Designing a minibinder against a Sulfolobaceae metal-binding protein

A histidine near the end of a helix was the most distinctive residue of the site on this target, a metal-binding protein from Sulfolobaceae. Around it lay hydrophobic helix faces, short strands and an aspartate-rich loop. The binder was a helical miniprotein of 94 residues.

Target sequence: MEDSRSLKKAEISVKQGRIVKLVSSDSFFSIFVFLGKDKSKDHILDEDSCDCKSFVFRKIYRGDGFCYHVLALKMAMEKENYRTLRASSKEVFEVLLEIHAYGKSLKLRKLLVRQ

Starting binder: QRREDEARFERLPRKMFFARLFRRLAAQAGEAEVERRSKEIDELADAIAELLMELRRDPEGVSEEEVLEKVQRIIAAIRAGDLTAETLEAVINQ

The predicted pose of the binder on its target:
């Protein structure tokens, strides 16, 4: 079981609206993003994994465990408490590439403002 | 060793993400398709993860458009039920 500090951070993160689902307009594919705030990075994640260093460290050295980002996603999905953005498949992939390559997506910020 | 650990920290989450994405798409055709193509899916996810590492390291050698085009080809192949060794080779070697 995850510790209470991680669960508290996850709950706060959901209330802050940090979980965003980005859905392609053809609905064949979607991603979840944990929004970075201030100097923190955006993270691509799903129910079982995250691209953050905490999750990767646990995966490589411990074999299991969830970072608080994944815990937040699980909470958000259970309560359907996340913002959904729609974009073309190309736009969704552009956001994904920006996050994986650069750590943060300006395209995602433009989508958040526009929608 | 530290360089290899750093590469694993960067590459592993990218591979895991694409492998799960491709499996979800393949599962739309049925769980038998996912199992039949599991090796190809893992190899394609690994190839995309490597391209993303290269994009970050050397953007003049790999463009965002190249990565996008390859991912779109993989998705189209999965939707068509046409994820074969030939599709894998075309994506990896182009």
């Amino acid at each position: 079981m995850e510790d209470s500090r991680s669960l508290k951070k996850a709950e706060i993160s959901v209330k802050q609206g940090r979980i965003v689902k980005l859905v392609s307009s053809d609905s064949f594919f979607s991603i979840f993003v944990f929004l970075g705030k201030d100097k923190s990075k955006d993270h691509i994640l799903d129910e079982d994994s995250c691209d953050c260093k905490s999750f990767v460290f646990r995966k490589i050295y411990r074999g299991d465990g969830f970072c608080y980002h994944v815990l937040a996603l699980k909470m958000a999905m259970e309560k359907e408490n996340y913002r959904t953005l729609r974009a073309s498949s190309k736009e969704v992939f552009e956001v994904l590439l920006e996050i994986h390559a650069y750590g943060k997506s300006l395209k995602l910020r433009k989508l958040l403002v526009r929608q | 060793q530290r360089r290899e650990d750093e590469a694993r920290f960067e590459r592993l989450p990218r591979k895991m993400f694409f492998a799960r994405l491709f499996r979800r798409l393949a599962a739309q055709a049925g769980e038998a398709e996912v199992e039949r193509r599991s090796k190809e899916i893992d190899e394609l996810a690994d190839a995309i993860a490597e391209l993303l590492m290269e994009l970050r390291r050397d953007p003049e050698g790999v463009s965002e458009e190249e990565v996008l085009e390859k991912v779109q080809r993989i998705i189209a192949a999965i939707r068509a039920g046409d994820l074969t060794a030939e599709t894998l080779e075309a994506v990896i070697n182009q």

All structures here were predicted, and each outcome came from comparing computed interfaces rather than from measurement. Every variant was made from the best design so far, and replacements always refer to the binder.

1. The first variant combined D5N, R8N and F9L, and the predicted verdict was neutral. In the binder's first helix, F9 had covered target V56, F57, I60 and Y61, while the smaller leucine reached only V56. Binder R8 had rested on target I60 and D5 had grazed Y61, but neither asparagine held a contact. This edge of the interface apparently tolerated thinner packing. The starting design stayed.

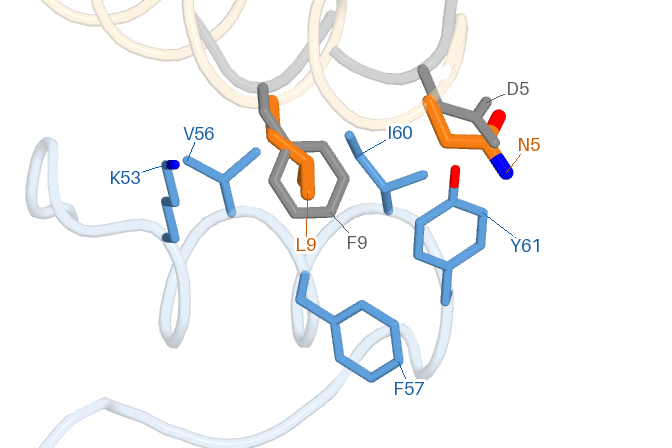
F9L and D5N near target V56, F57, I60 and Y61, with old side chains gray, new ones orange and target residues blue. The close-ups each come from a single predicted structure, whose polar contacts are dashed; only those that persist from model to model count as bonds in the text.

2. Following F9R, P13I and F17M, the binder was predicted to bind less tightly. Arginine at position 9 left the hydrophobic patch altogether, while isoleucine kept proline's neighbors, target D51 and V56. Binder F17 had lain against target I31, I44 and L96, whereas methionine met I44 and L45. Losing the aromatic rings plausibly hurt, though no single replacement could be blamed.

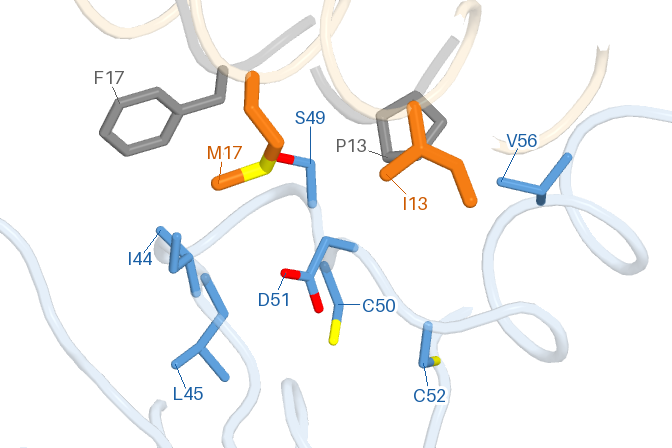
F17M and P13I beside target I44, L45, D51 and V56.

3. Our model estimated that L21I, L55F and I75L, one in each binder helix, diminished binding. Positions 21 and 75 kept their respective partners, target F29 and F93, and the new F55 extended from target A101 to L97. Elsewhere, binder E64 lost its hydrogen bond to target Y102, and L68 slipped off target K90. The bulkier ring may have disturbed the neighboring helix.

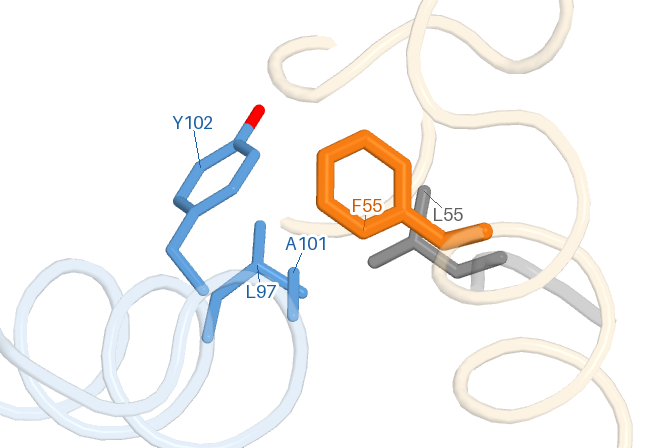
L55F beside target L97, A101 and Y102.

4. L52I was tried alone, and the verdict was a predicted gain. Leucine, in the binder's second helix, had touched only target H100, while isoleucine also reached L97 and A101. Binder R56 settled against target A101, and E64 against L97. The two side chains are the same size, so branching closer to the backbone probably fitted this surface better. L52I was carried forward.

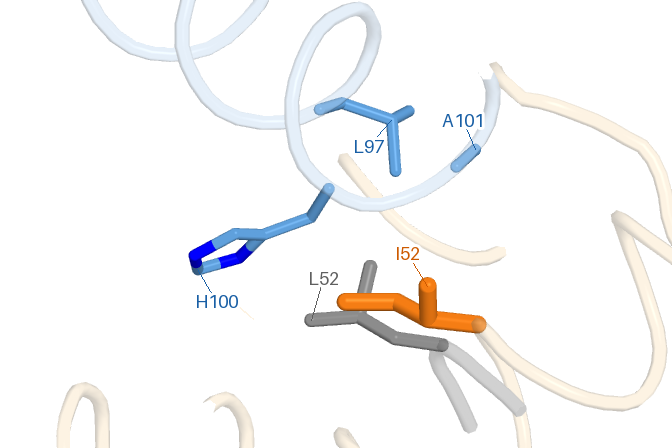
L52I against target L97, H100 and A101.

5. With P13Y and Q28Y, the binder was expected to hold the target less tightly. The new tyrosines in the first helix hydrogen-bonded to the backbone of target I44 and F28, respectively. However, position 13 left target V56, binder F17 left I31, and binder R20 lost its salt bridge to D48. The added hydrogen bonds apparently did not repay those losses.

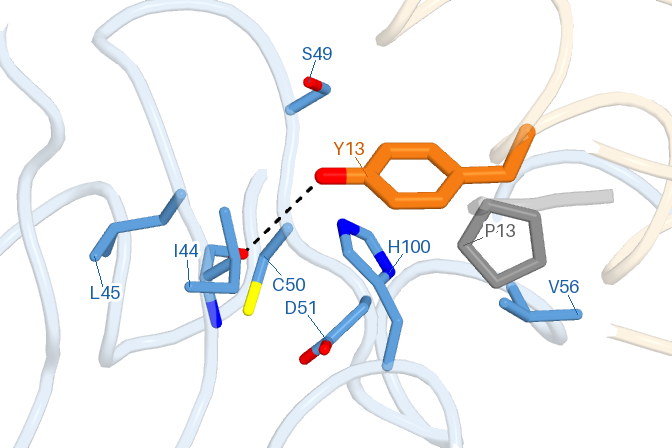
P13Y among target I44, S49, C50, D51 and V56.

6. The model estimated that R20H and I75W weakened binding. Binder R20 had paired with target D48 in the acidic loop. Histidine, shorter and mostly uncharged, made hydrogen bonds to D46 and S49 instead. Tryptophan at position 75 kept target F93 and traded F28 for F29, while the distant binder F9 lost much of its packing. Either the missing charge or the added bulk could have been responsible.

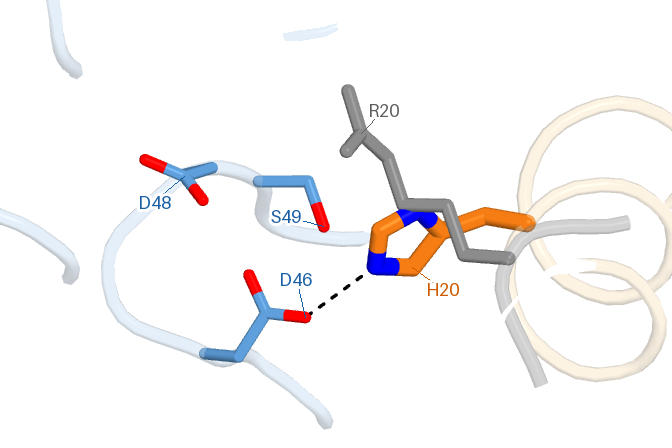
R20H beside target D46, D48 and S49.

7. Next came F9P, M16F and V67A, and the verdict was a large predicted loss. The model could not place this binder reliably, so its new contacts were unknown. Previously F9 had covered the patch around target I60, M16 had touched target F55, and V67 had met L97. Proline lacks a backbone amide hydrogen and may have disrupted the first helix, while alanine offered little surface for packing.

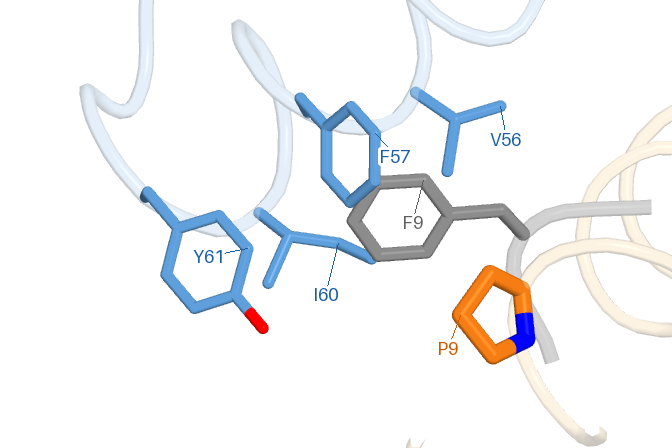
F9P near target V56, F57, I60 and Y61.

8. Following F9L, L12F and I52L, predicted binding was about as tight as in the best design so far. L9 only brushed its target patch, but the new F12 spread from target I60 onto V56 and K59. Restoring leucine at position 52 gave up target L97 and A101. The ring one turn along from position 9 may have offset these losses. Nothing was carried forward.

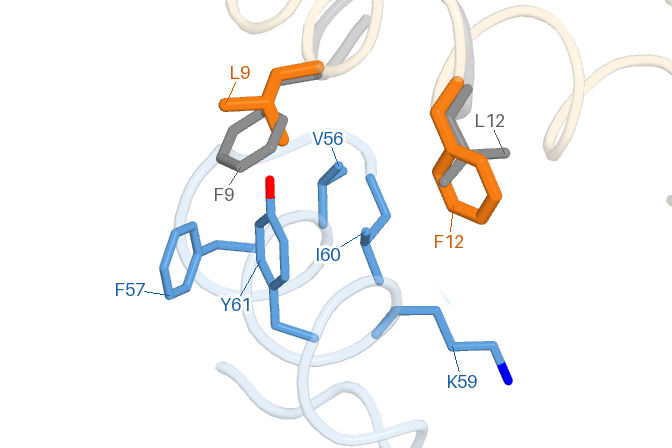
F9L and L12F over target V56, K59, I60 and Y61.

9. Our model estimated that L25F and R79H reduced binding. Position 25, in the first helix, moved from target F28 to F29. Binder R79, in the third helix, had lain along target F28 and formed a salt bridge with D26, and histidine did neither. This loop seemed to suit arginine, which supplies both a long packing surface and a positive tip.

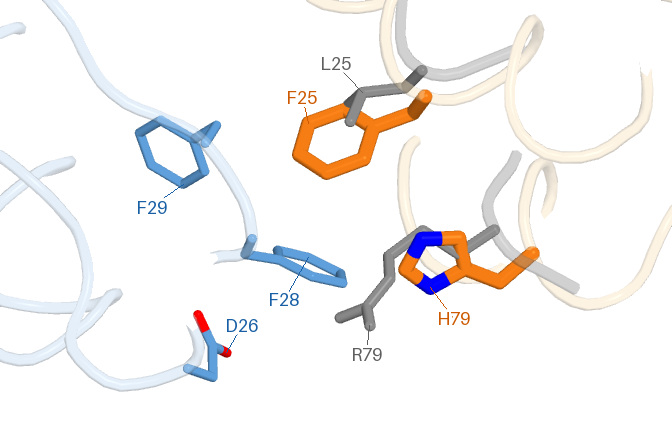
L25F and R79H beside target D26, F28 and F29.

10. F9W and F18L were tested together, for a verdict of predicted gain. Tryptophan covered the same target residues as phenylalanine, V56, F57, I60 and Y61, with a broader ring. L18 kept target L96 and added F93. Binder F17 meanwhile moved from target I31 and L96 toward L45, C50 and D51. The first helix may have seated better, although the credit could not be divided. Both replacements were kept.

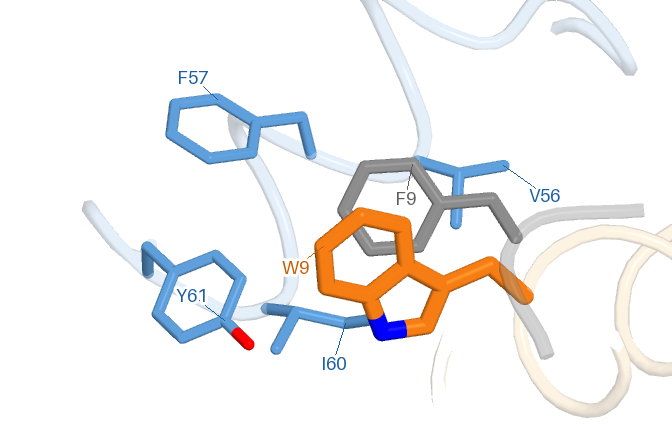
F9W over target V56, F57, I60 and Y61.

11. After L21D and E64D, the binder was predicted to bind far less tightly, and no dependable arrangement of the complex emerged. Binder L21 had nestled among target F29, I31 and F93, where a carboxylate would pay heavily for shedding its water. Binder E64 had lain along target L97 and Y102, close to the acidic E98. Aspartate kept that like charge while offering less surface.

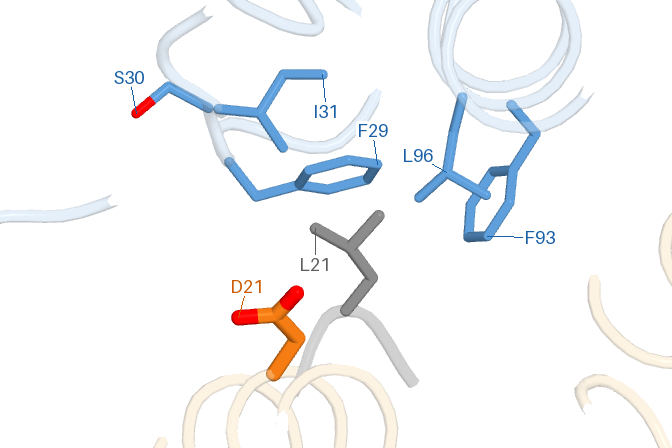
L21D, with the variant laid onto the earlier design's pose, among target F29, I31, F93 and L96.

12. The model estimated that R14E and L18M sharply diminished binding, leaving the binder's position uncertain. Binder R14 had lain against target H100 and hydrogen-bonded to its backbone, and L18 had touched target F93 and L96. Glutamate cannot donate a hydrogen bond to a backbone carbonyl. That made the charge reversal a likelier cause than the mild change to methionine, though neither was tested alone.

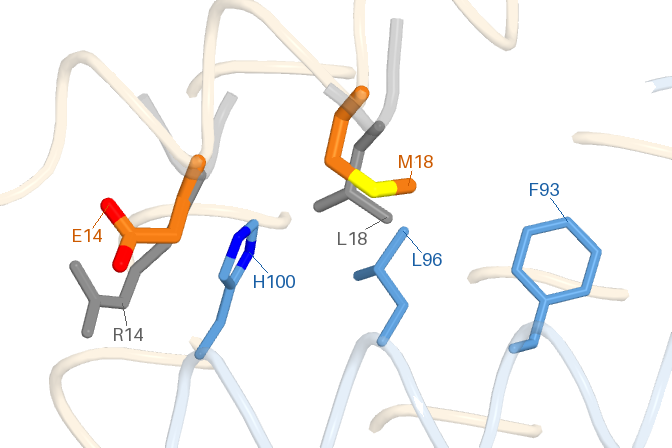
L18M and R14E near target F93, L96 and H100.

13. F17E was made on its own, and the verdict was a large predicted loss, with no trustworthy model of the complex. The binder's ring had sat against target I44, L45, S49, C50 and D51. Glutamate would remove that packing and bring negative charge toward target D46 and D51, which probably explained why one replacement cost so much.

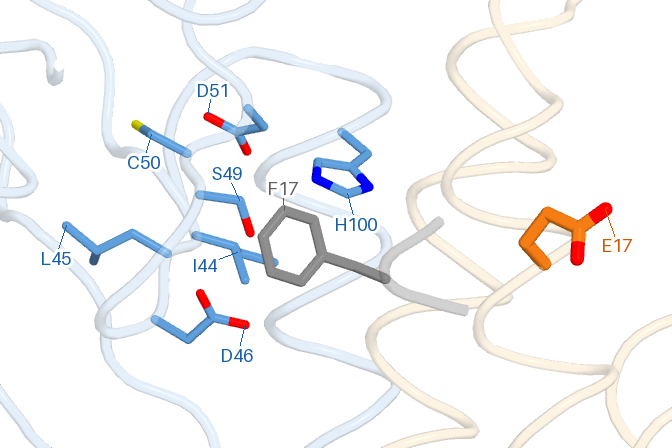
F17E, with the variant laid onto the earlier design's pose, near target I44, L45, D46 and D51.

14. Following P13I, E64L and V71L, the binder was predicted to bind far more tightly. I13 kept target V56 and exchanged D51 for F55. In the third helix, L64 kept target L97 and Y102 and packed against E98 without the like charge, while L71 reached beyond target F93 to L97. The whole binder shifted, bringing its F17 to target D46 and H100 and its W9 to K59, away from V56 and Y61. Fuller hydrophobic packing and less repulsion probably helped, but P13I had also appeared in the weaker variant 2, and no replacement was isolated. All three were carried forward.

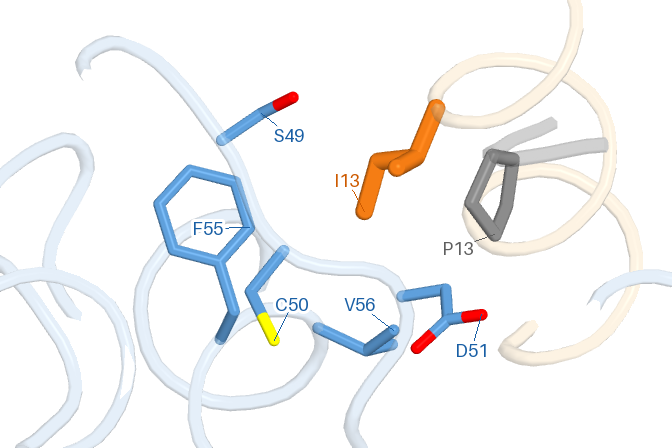
P13I beside target D51, F55 and V56.

15. Our model estimated that W9F, Q28K and I75N lowered binding. Binder W9 had rested on target K59 and I60, whereas phenylalanine only skimmed V56 and I60. K28 preserved glutamine's contacts with target F28, including the backbone hydrogen bond. N75 still met target F93, but with a polar amide. The smaller ring and the less hydrophobic partner for F93 were both plausible costs.

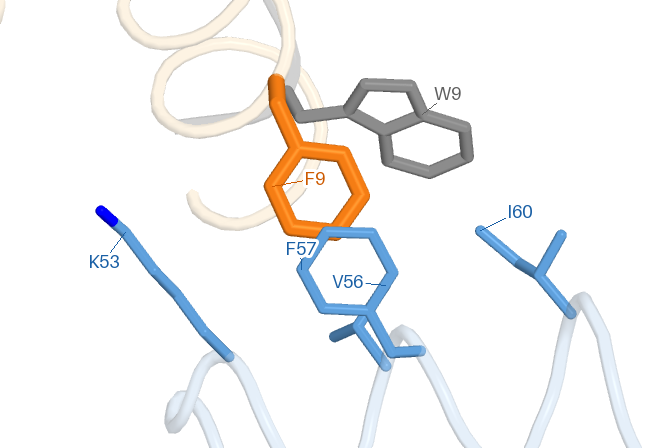
W9F near target V56, F57 and I60, with the old binder laid onto the new pose.

16. For I13V and F17N, the verdict was a predicted loss. Valine kept target V56 but touched D51 in place of F55. Asparagine at position 17 hydrogen-bonded to target H100 and the backbone of I44, yet gave up the ring's contacts with L45 and D46. As in variant 5, new hydrogen bonds did not seem to compensate for lost packing.

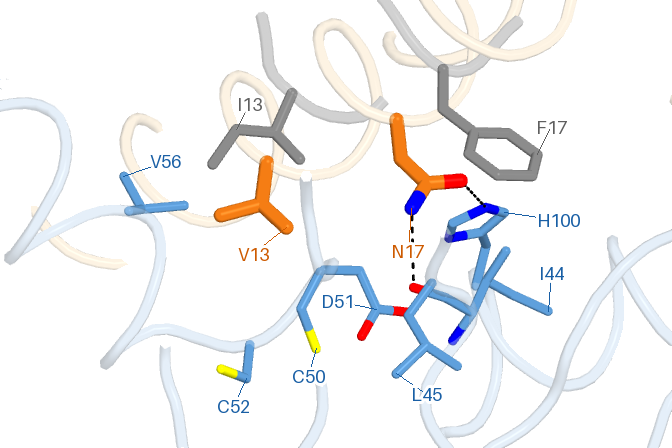
F17N and I13V among target I44, L45, D51, V56 and H100.

17. With L18Y alone, the binder was expected to bind less tightly. In the shifted complex, leucine had only grazed target L96, while tyrosine packed against L96 and H100 and hydrogen-bonded to the histidine. However, binder W9 lost target K59, I13 lost F55, and F17 lost D46. The larger side chain apparently gained local contacts by unseating the rest of the first helix.

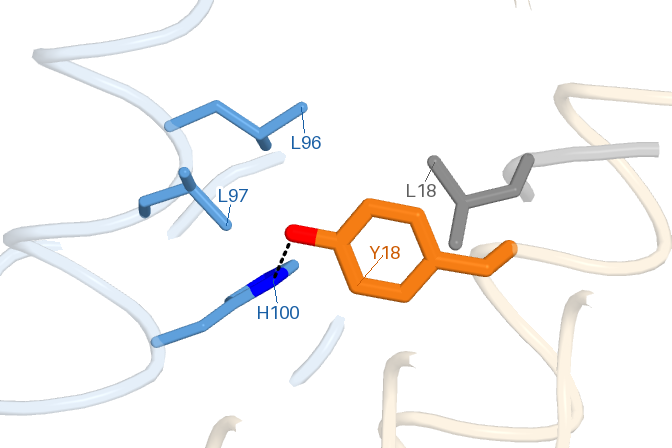
L18Y beside target L96, L97 and H100.

The best design overall was variant 14, which carried F9W, P13I, F18L, L52I, E64L and V71L. Its interface was predicted with confidence, and its computed binding was far better than that of the starting design.

Final binder: QRREDEARWERLIRKMFLARLFRRLAAQAGEAEVERRSKEIDELADAIAELIMELRRDPEGVSLEEVLEKLQRIIAAIRAGDLTAETLEAVINQ

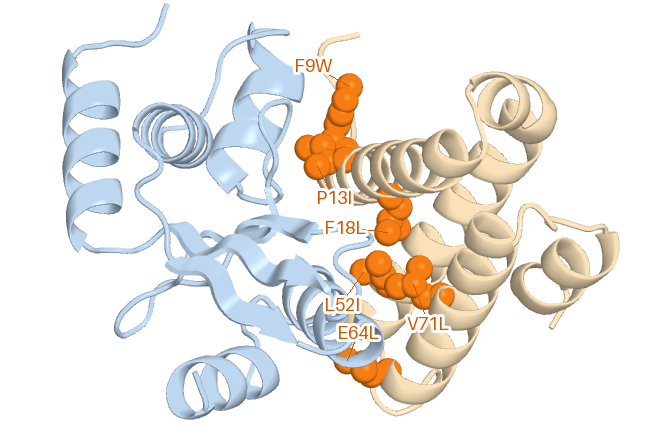
The whole final complex, with the target pale blue, the binder pale orange and side chains that differ from the start as orange spheres.

The predictions favored aliphatic side chains along the target surface from F93 to Y102: isoleucine at binder positions 52 and 75, and leucine at 64 and 71. In the binder's first helix they favored phenylalanine at 17 against target I44 and L45, leucine at 21 against F29, and leucine rather than an aromatic ring at 18. Tryptophan at 9 and isoleucine at 13 covered the target helix from F55 to I60, although leucine had been tolerated at 9. Binder arginines supplied key polar contacts, with R14 at the target's H100 backbone, R20 at D46 and D48, and R79 at D26. Most of these preferences came from combined replacements, and the firmest concerned positions 17, 18 and 52, which were changed alone. The predictions argued against acidic residues at binder positions 14, 17 and 21, proline at 9, histidine in place of the salt-bridging arginines, and hydrogen bonds gained at the expense of packing.